The nanobody in this run covers a mostly helical surface of a putative YlxM/p13-like helix-turn-helix protein from Selenomonas. Arginines, glutamates and a tyrosine line the patch, with a methionine and the end of the chain shown at its edge. The structures and effects described here are all computed predictions, untested by experiment.

Target sequence: MNQKSKDARSQLKRATRREFERLVYEAMLTPMQEHIIRLHIVKDVSVPIIAMRMALSETTVRNNLAAIYDKVAKI

Starting nanobody: QVQLVESGGGLVRTGGSLRLSCAASGSTSGLSAFKWYRQAPGLQREWIATIFRSGKTKYASSVEGRFTGSRENEETVYLYLNNLEPEDTAVYYCEVFNPDTRQRYWGQGTQVTVSS

Structure prediction before any mutation:
């Protein structure tokens, strides 16, 4: 994960509720991506558990997290 | 509450240009980026552009290179529509979001009609 994506992840983790909602809106996340990021960042659910709950592979969850962080970095 | 008003639509020939405006009023502090959407009859609403608070812009591939967004200030944005085609005929809407209330706002839209 590149530095801009690491910065975006940190920004999401440190965000107030207001800032998190703004970032999600502005990043143009897909419905699946929004579900993933709320579980992972807001609810602190691990990738394996997200994958199980959403019937996805762990690779798919990680790829979508990377895409989410890339979208946030481009705001 | 926030009110949005889109304007600047009209009837133009293929190859023509228009400038759309979106003006926000009311409780406008802290609003998100402005997004432009359009909806043609019988079709789903389509995202076409985002104008961020920084002035940075993003576009859907269907309009990239032909449409340009810009921000005048925190409450007003424009969308320049160039090289218009009949397929661009639609009602154009702008949208903003209040992250405190999680409410989205959009206006009545402005009609763009492109004749051949």
């Amino acid at each position: 994960m590149n530095q801009k994506s690491k910065d975006a992840r940190s920004q999401l983790k440190r965000a107030t509720r207001r800032e998190f909602e703004r970032l999600v809106y502005e990043a143009m996340l897909t419905p699946m991506q929004e579900h993933i990021i709320r579980l992972h960042i807001v609810k602190d659910v691990s990738v394996p558990i997200i994958a199980m709950r959403m019937a996805l592979s762990e690779t798919t969850v990680r790829n979508n997290l990377a895409a989410i962080y890339d979208k946030v970095a481009k705001i | 509450q926030v009110q949005l008003v889109e304007s600047g639509g009209g009837l133009v020939r293929t190859g023509g240009s228009l400038r759309l405006s979106c003006a926000a009023s009311g409780s406008t502090s802290g609003l998100s980026a402005f997004k432009w959407y359009r909806q043609a009859p019988g079709l789903q609403r389509e995202w076409i552009a985002t104008i961020f608070r920084s002035g940075k812009t993003k576009y859907a591939s269907s309009v990239e290179g032909r449409f340009t967004g810009s921000r005048e200030n925190e409450e007003t944005v424009y969308l320049y529509l160039n090289n218009l085609e009949p397929e661009d005929t639609a009602v154009y809407y702008c949208e903003v979001f209040n992250p405190d209330t999680r409410q989205r706002y959009w206006g009545q839209g402005t009609q763009v009609t492109v004749s051949s």

Numbering runs sequentially along each chain, not by an antibody scheme. At the start, the binder's CDR1 loop meets target R18, Y25, E26 and M28, CDR2 reaches target E26, K74 and I75, and CDR3 lies across target R18, E21, R22 and Y25. Every mutation is made in the binder, on the current lead, which begins as the starting sequence.

## Design 1: S32→M + R104→I

S32 in CDR1 and R104 in CDR3 both rest on target Y25. Predicted affinity decreases relative to the current lead. M32 lies against target R22 instead, and I104 finds no lasting partner, so lost packing around the tyrosine may be the cost.

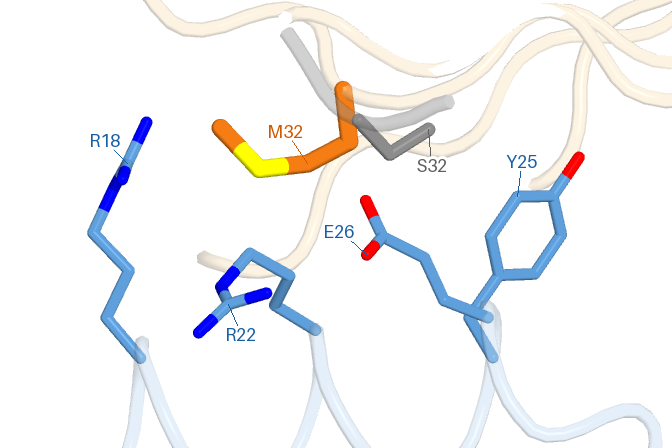
S32→M near target R18, R22, Y25 and E26, with the old side chain gray, the new one orange and target residues blue. The close-ups each come from a single predicted structure, whose polar contacts are dashed; the text counts only contacts that most of the models share.

## Design 2: P99→L + D100→S

In CDR3, P99 sits against target R18, E21 and R22, while D100 forms a salt bridge with R18. The pair is predicted to destabilize the complex. L99 keeps both arginines and gains a backbone hydrogen bond to R18, but S100 only grazes it. Binder R102 also loses its salt bridge to target E21, suggesting that weaker charge pairing contributes.

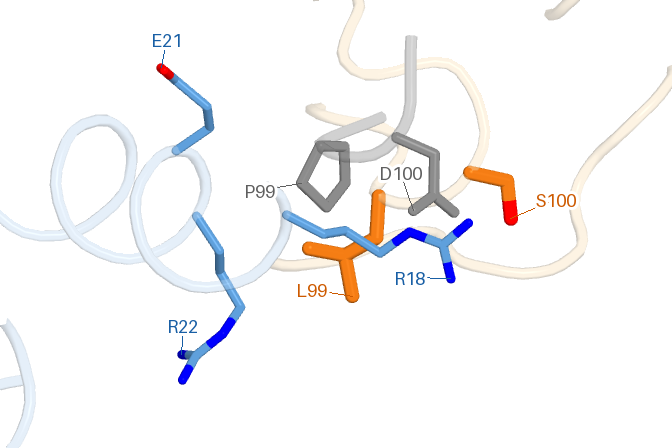
P99→L + D100→S beside target R18, E21 and R22.

## Design 3: E95→V + P99→N

E95 in CDR3 touches and hydrogen-bonds to target Y25, and P99 covers target R18, E21 and R22. The prediction is sharply reduced binding. No reliable pose emerges, so new contacts cannot be read. Valine cannot make the glutamate's hydrogen bond, though losing the proline could matter too.

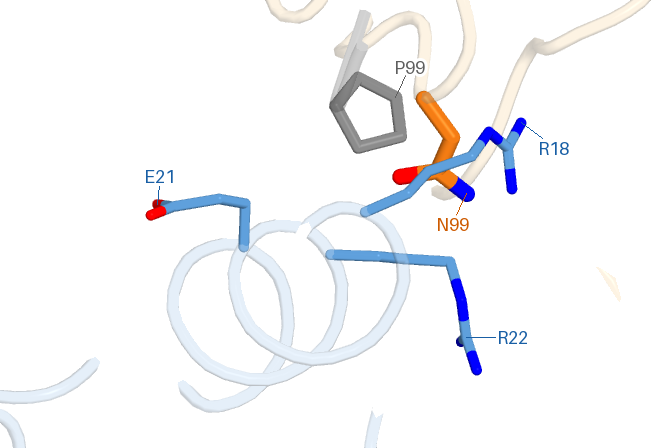
P99→N overlaid on the lead's pose, with target R18, E21 and R22.

## Design 4: K35→T + F97→I

K35 in CDR1 hydrogen-bonds to the backbone of target Y25 and touches Y25 and M28. F97 in CDR3 lies on target E21 and Y25. Incorporating both mutations is expected to cut affinity greatly. The model cannot place the binder with confidence. Threonine probably lacks the lysine's reach, and isoleucine offers no flat aromatic face.

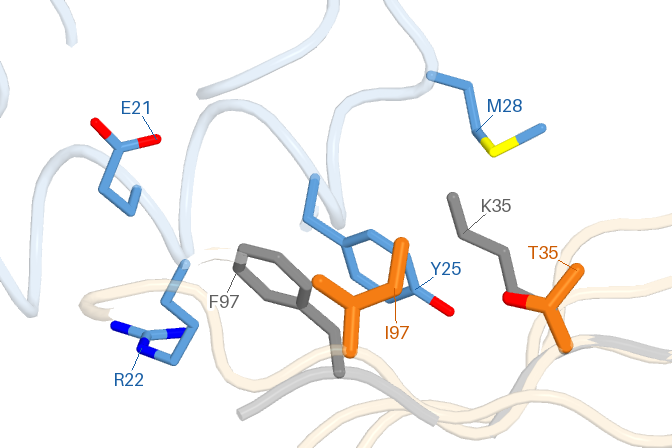
K35→T + F97→I overlaid on the lead's pose, with target E21, R22, Y25 and M28.

## Design 5: F52→I + D100→S

F52 in CDR2 spans target E26 and I75, and D100 pairs with target R18. With these mutations, the complex should be less stable. I52 keeps E26 but misses I75, S100 offers a hydrogen bond in place of the salt bridge, and binder A33 loses its backbone bond to E26. Any of these losses could be responsible.

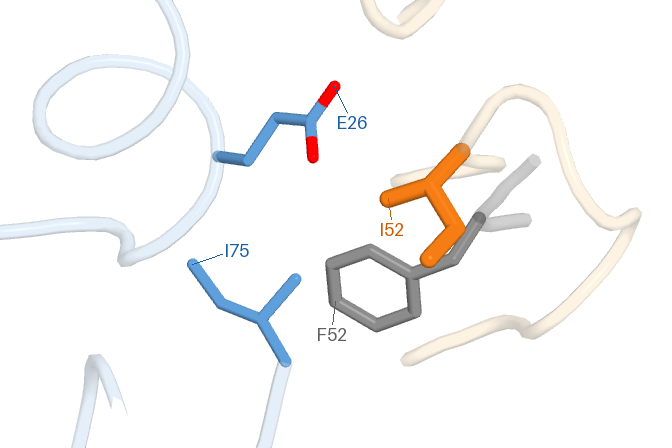
F52→I with target E26 and I75.

## Design 6: F52→T + R104→Y

F52 leans on target E26 and I75, and R104 on target Y25. When both are replaced, modelled binding weakens. Y104 preserves the tyrosine contact, but T52 hardly reaches E26, and binder A33 again loses its bond there. Threonine may be too short and polar for this spot.

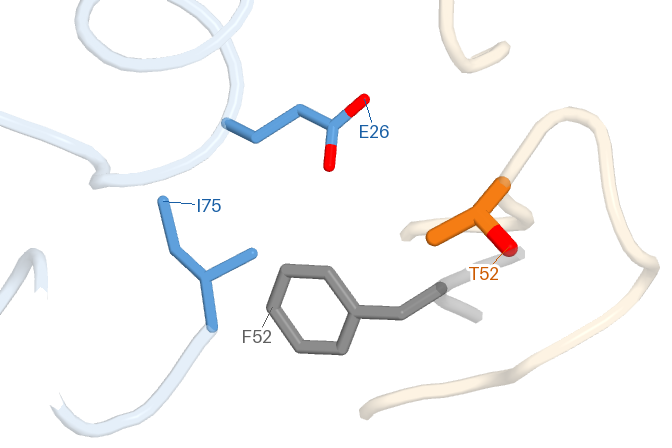
F52→T with target E26 and I75.

## Design 7: F52→G + F97→G

These phenylalanines cover target E26 and I75 from CDR2, and target E21 and Y25 from CDR3. The variant has lower predicted affinity than the current lead. G52 makes no lasting contact. The backbones of binder G97 and A33 bond to target Y25, and binder Y37 and K58 pick up target M28 and I75, respectively. These gains apparently cannot replace the rings.

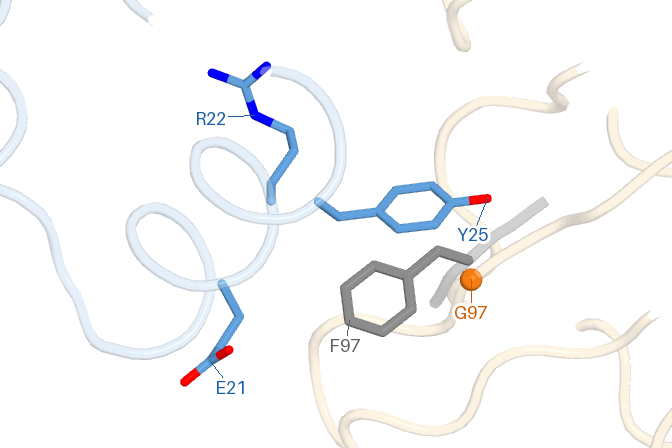
F97→G with target E21, R22 and Y25.

## Design 8: V96→I + P99→S

V96 in CDR3 only brushes target Y25, while P99 rests on target R18, E21 and R22. The computed outcome is a destabilized complex. Both new residues keep their predecessors' contacts, though binder G30 loses its backbone bond to R18. The contacts explain little here, but proline's rigidity may help shape the loop.

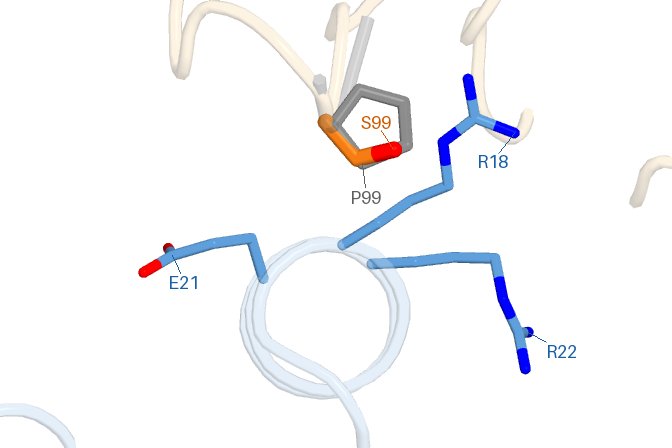
P99→S with target R18, E21 and R22.

## Design 9: E95→T + D100→L

E95 hydrogen-bonds to target Y25, and D100 pairs with target R18. The model calls for much weaker binding and gives no trustworthy pose. Both carboxylates are gone: threonine is probably too short for the tyrosine, and leucine cannot balance an arginine's charge.

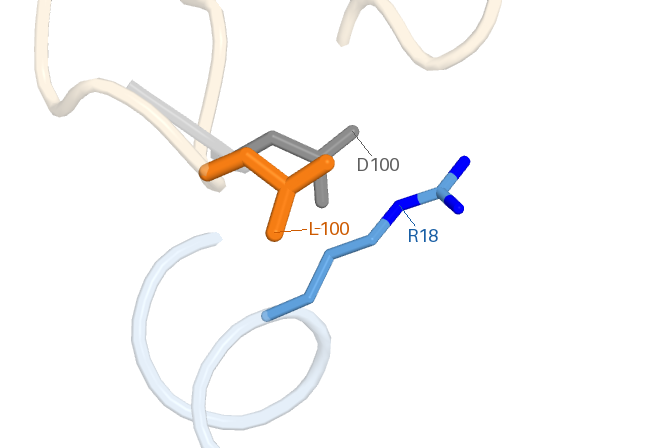
D100→L overlaid on the lead's pose, with target R18.

## Design 10: S32→T + A33→V

In CDR1, S32 touches target Y25, while A33 sits against target E26 and bonds to it through the backbone. Incorporating these mutations is predicted to reduce affinity severely. The binder's placement becomes uncertain. Both new side chains branch next to the backbone, which could crowd a loop lying close to the target.

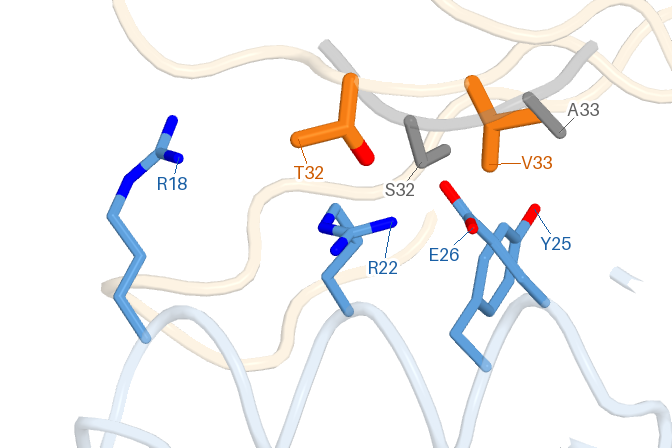
S32→T + A33→V overlaid on the lead's pose, with target R18, R22, Y25 and E26.

## Design 11: S32→P + A33→G

Again the mutations replace S32, on target Y25, and A33, on target E26. Assuming the binder acquires both, the complex is expected to be more stable. P32 contacts target R22 as well as Y25, and G33 keeps the backbone bond to E26. Binder S29 gains a backbone bond to target R18, and binder R53 moves against R22 despite their like charges, while P99 lets go of it. A rigid proline beside a compact glycine may seat the loop better. Both carry forward in the new current lead.

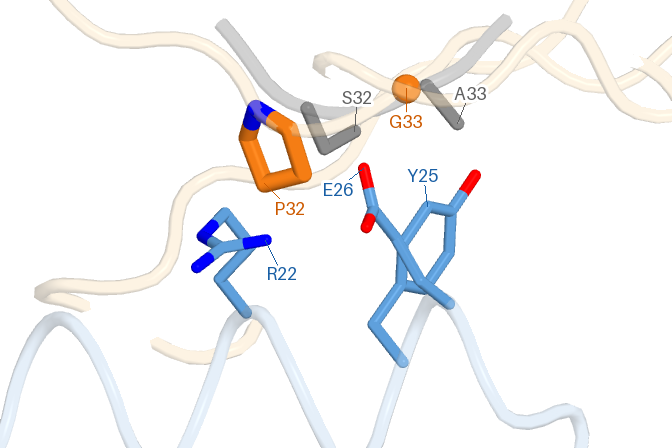
S32→P + A33→G with target R22, Y25 and E26.

## Design 12: G30→S + G33→N

These CDR1 glycines make backbone hydrogen bonds, G30 to target R18 and G33 to target E26. When both gain side chains, binding should weaken greatly. No dependable pose is found. The loop may need the close approach or unusual backbone angles that glycine allows.

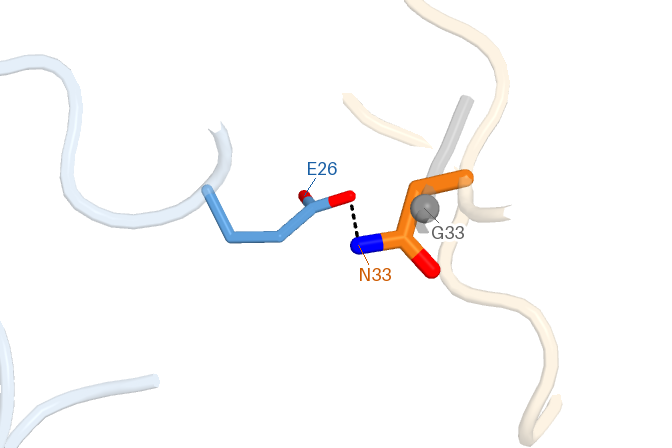
G33→N overlaid on the lead's pose, with target E26.

## Design 13: G30→K + P99→Y

G30 bonds to target R18 through its backbone, and P99 rests against the same arginine. Predicted affinity falls far below that of the current lead, with no convincing pose. Lysine would bring positive charge toward R18, and tyrosine considerable bulk, so repulsion and crowding are both plausible.

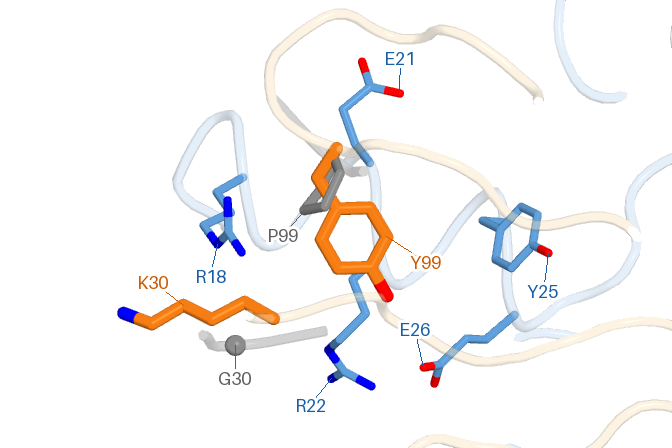
G30→K + P99→Y overlaid on the lead's pose, with target R18, E21, R22, Y25 and E26.

## Design 14: L31→D + F52→L

L31 in CDR1 has no lasting target contact, while F52 spans target E26 and I75. The pair is predicted to stabilize the complex. D31 lies against target R18 and R22, forming a salt bridge and a backbone hydrogen bond with R22. L52 holds both E26 and I75, which isoleucine, threonine and glycine did not.

Binder P32 trades its packing for a backbone bond to R22, and S29 releases R18. Binder T50 reaches E26, and K58 bonds to the backbone of target K74. An acid between the arginines is an appealing explanation, but neither mutation is tried alone. Both join the current lead.

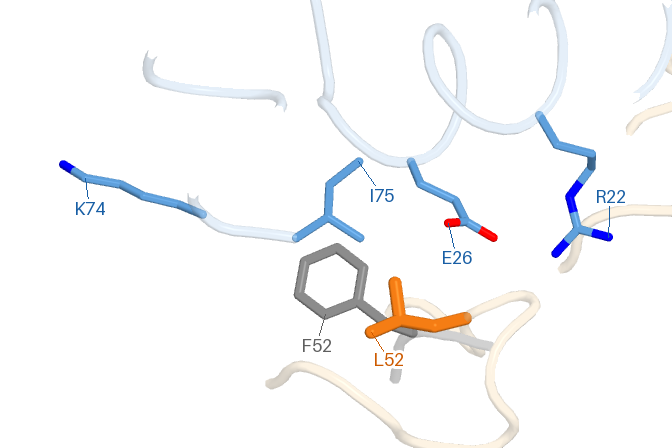
F52→L with target R22, E26, K74 and I75.

## Design 15: G33→R + F97→Y

G33 now just skims target R22 and Y25, and F97 lies on target E21 and Y25. The predicted call is a large loss of binding, and the pose is unresolved. Arginine would put bulk and like charge near R22, while the tyrosine's added hydroxyl might not fit.

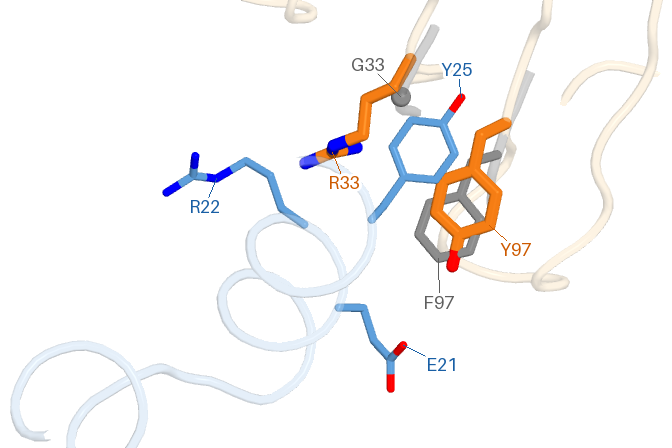
G33→R + F97→Y overlaid on the lead's pose, with target E21, R22 and Y25.

## Design 16: G30→A + F97→G

G30 makes only glancing contact with target R18, while F97 covers target E21 and Y25. Incorporating this pair is expected to lower affinity steeply. No credible pose remains. Removing the ring probably costs packing, but design 7 kept a pose with G97, so A30 or the changed background may also matter.

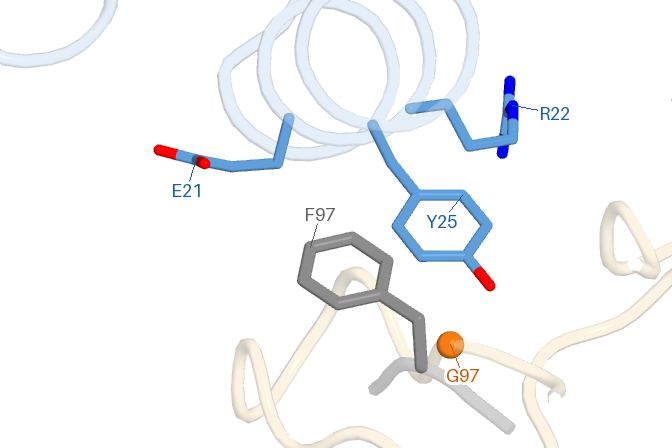
F97→G overlaid on the lead's pose, with target E21, R22 and Y25.

## Design 17: P99→G + R102→K

P99 rests on target R18 and R22. R102 in CDR3 touches target E21 and R38, close to the like charges of R17 and R38. With both mutations, the complex should be far less stable. The model settles on no clear pose. Glycine may loosen the loop, and lysine keeps the charge without arginine's flat packing surface.

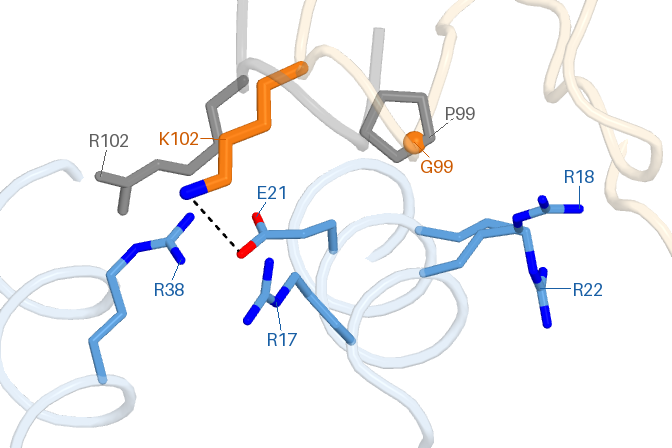
P99→G + R102→K overlaid on the lead's pose, with target R17, R18, E21, R22 and R38.

## What the target asks of a binder

The best overall is design 14, carrying L31→D + S32→P + A33→G + F52→L. It is predicted to bind far better than the starting nanobody, with a confidently modelled interface.

Final sequence: QVQLVESGGGLVRTGGSLRLSCAASGSTSGDPGFKWYRQAPGLQREWIATILRSGKTKYASSVEGRFTGSRENEETVYLYLNNLEPEDTAVYYCEVFNPDTRQRYWGQGTQVTVSS

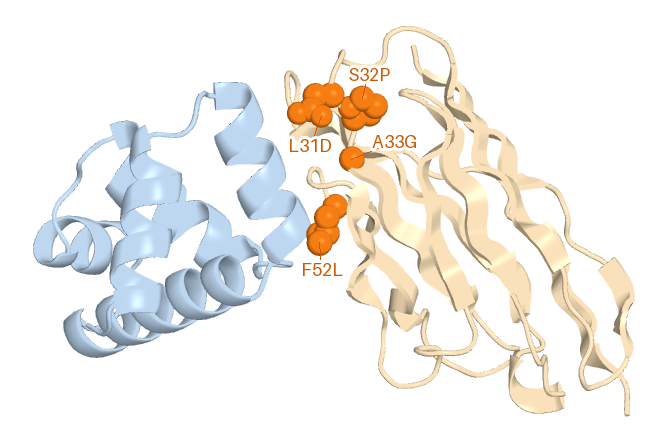
The whole final complex, with the target pale blue, the binder pale orange and side chains that differ from the start as orange spheres.

Because the mutations come in pairs, preferences at single positions remain inferences. The predictions favor acids facing the target's arginines: binder D31 for R22 and D100 for R18, with P99 against both. They favor surrounding target Y25 with an aromatic F97, long hydrogen-bonding side chains at K35 and E95, and R104, which in the final model also pairs with target E34. At position 52 they favor a hydrophobic side chain that reaches both target E26 and I75, as leucine does. Binder W47 on target M28, R53 paired with target E19, and K58 at target K74 and I75 complete the edges, though none is varied.

Loop shape also appears to matter, with glycine favored at binder positions 30 and 33 and proline at 32 and 99. The predictions argue against enlarging those glycines, replacing P99 or F97, removing the acids at 95 and 100, or putting a small or beta-branched residue at 52.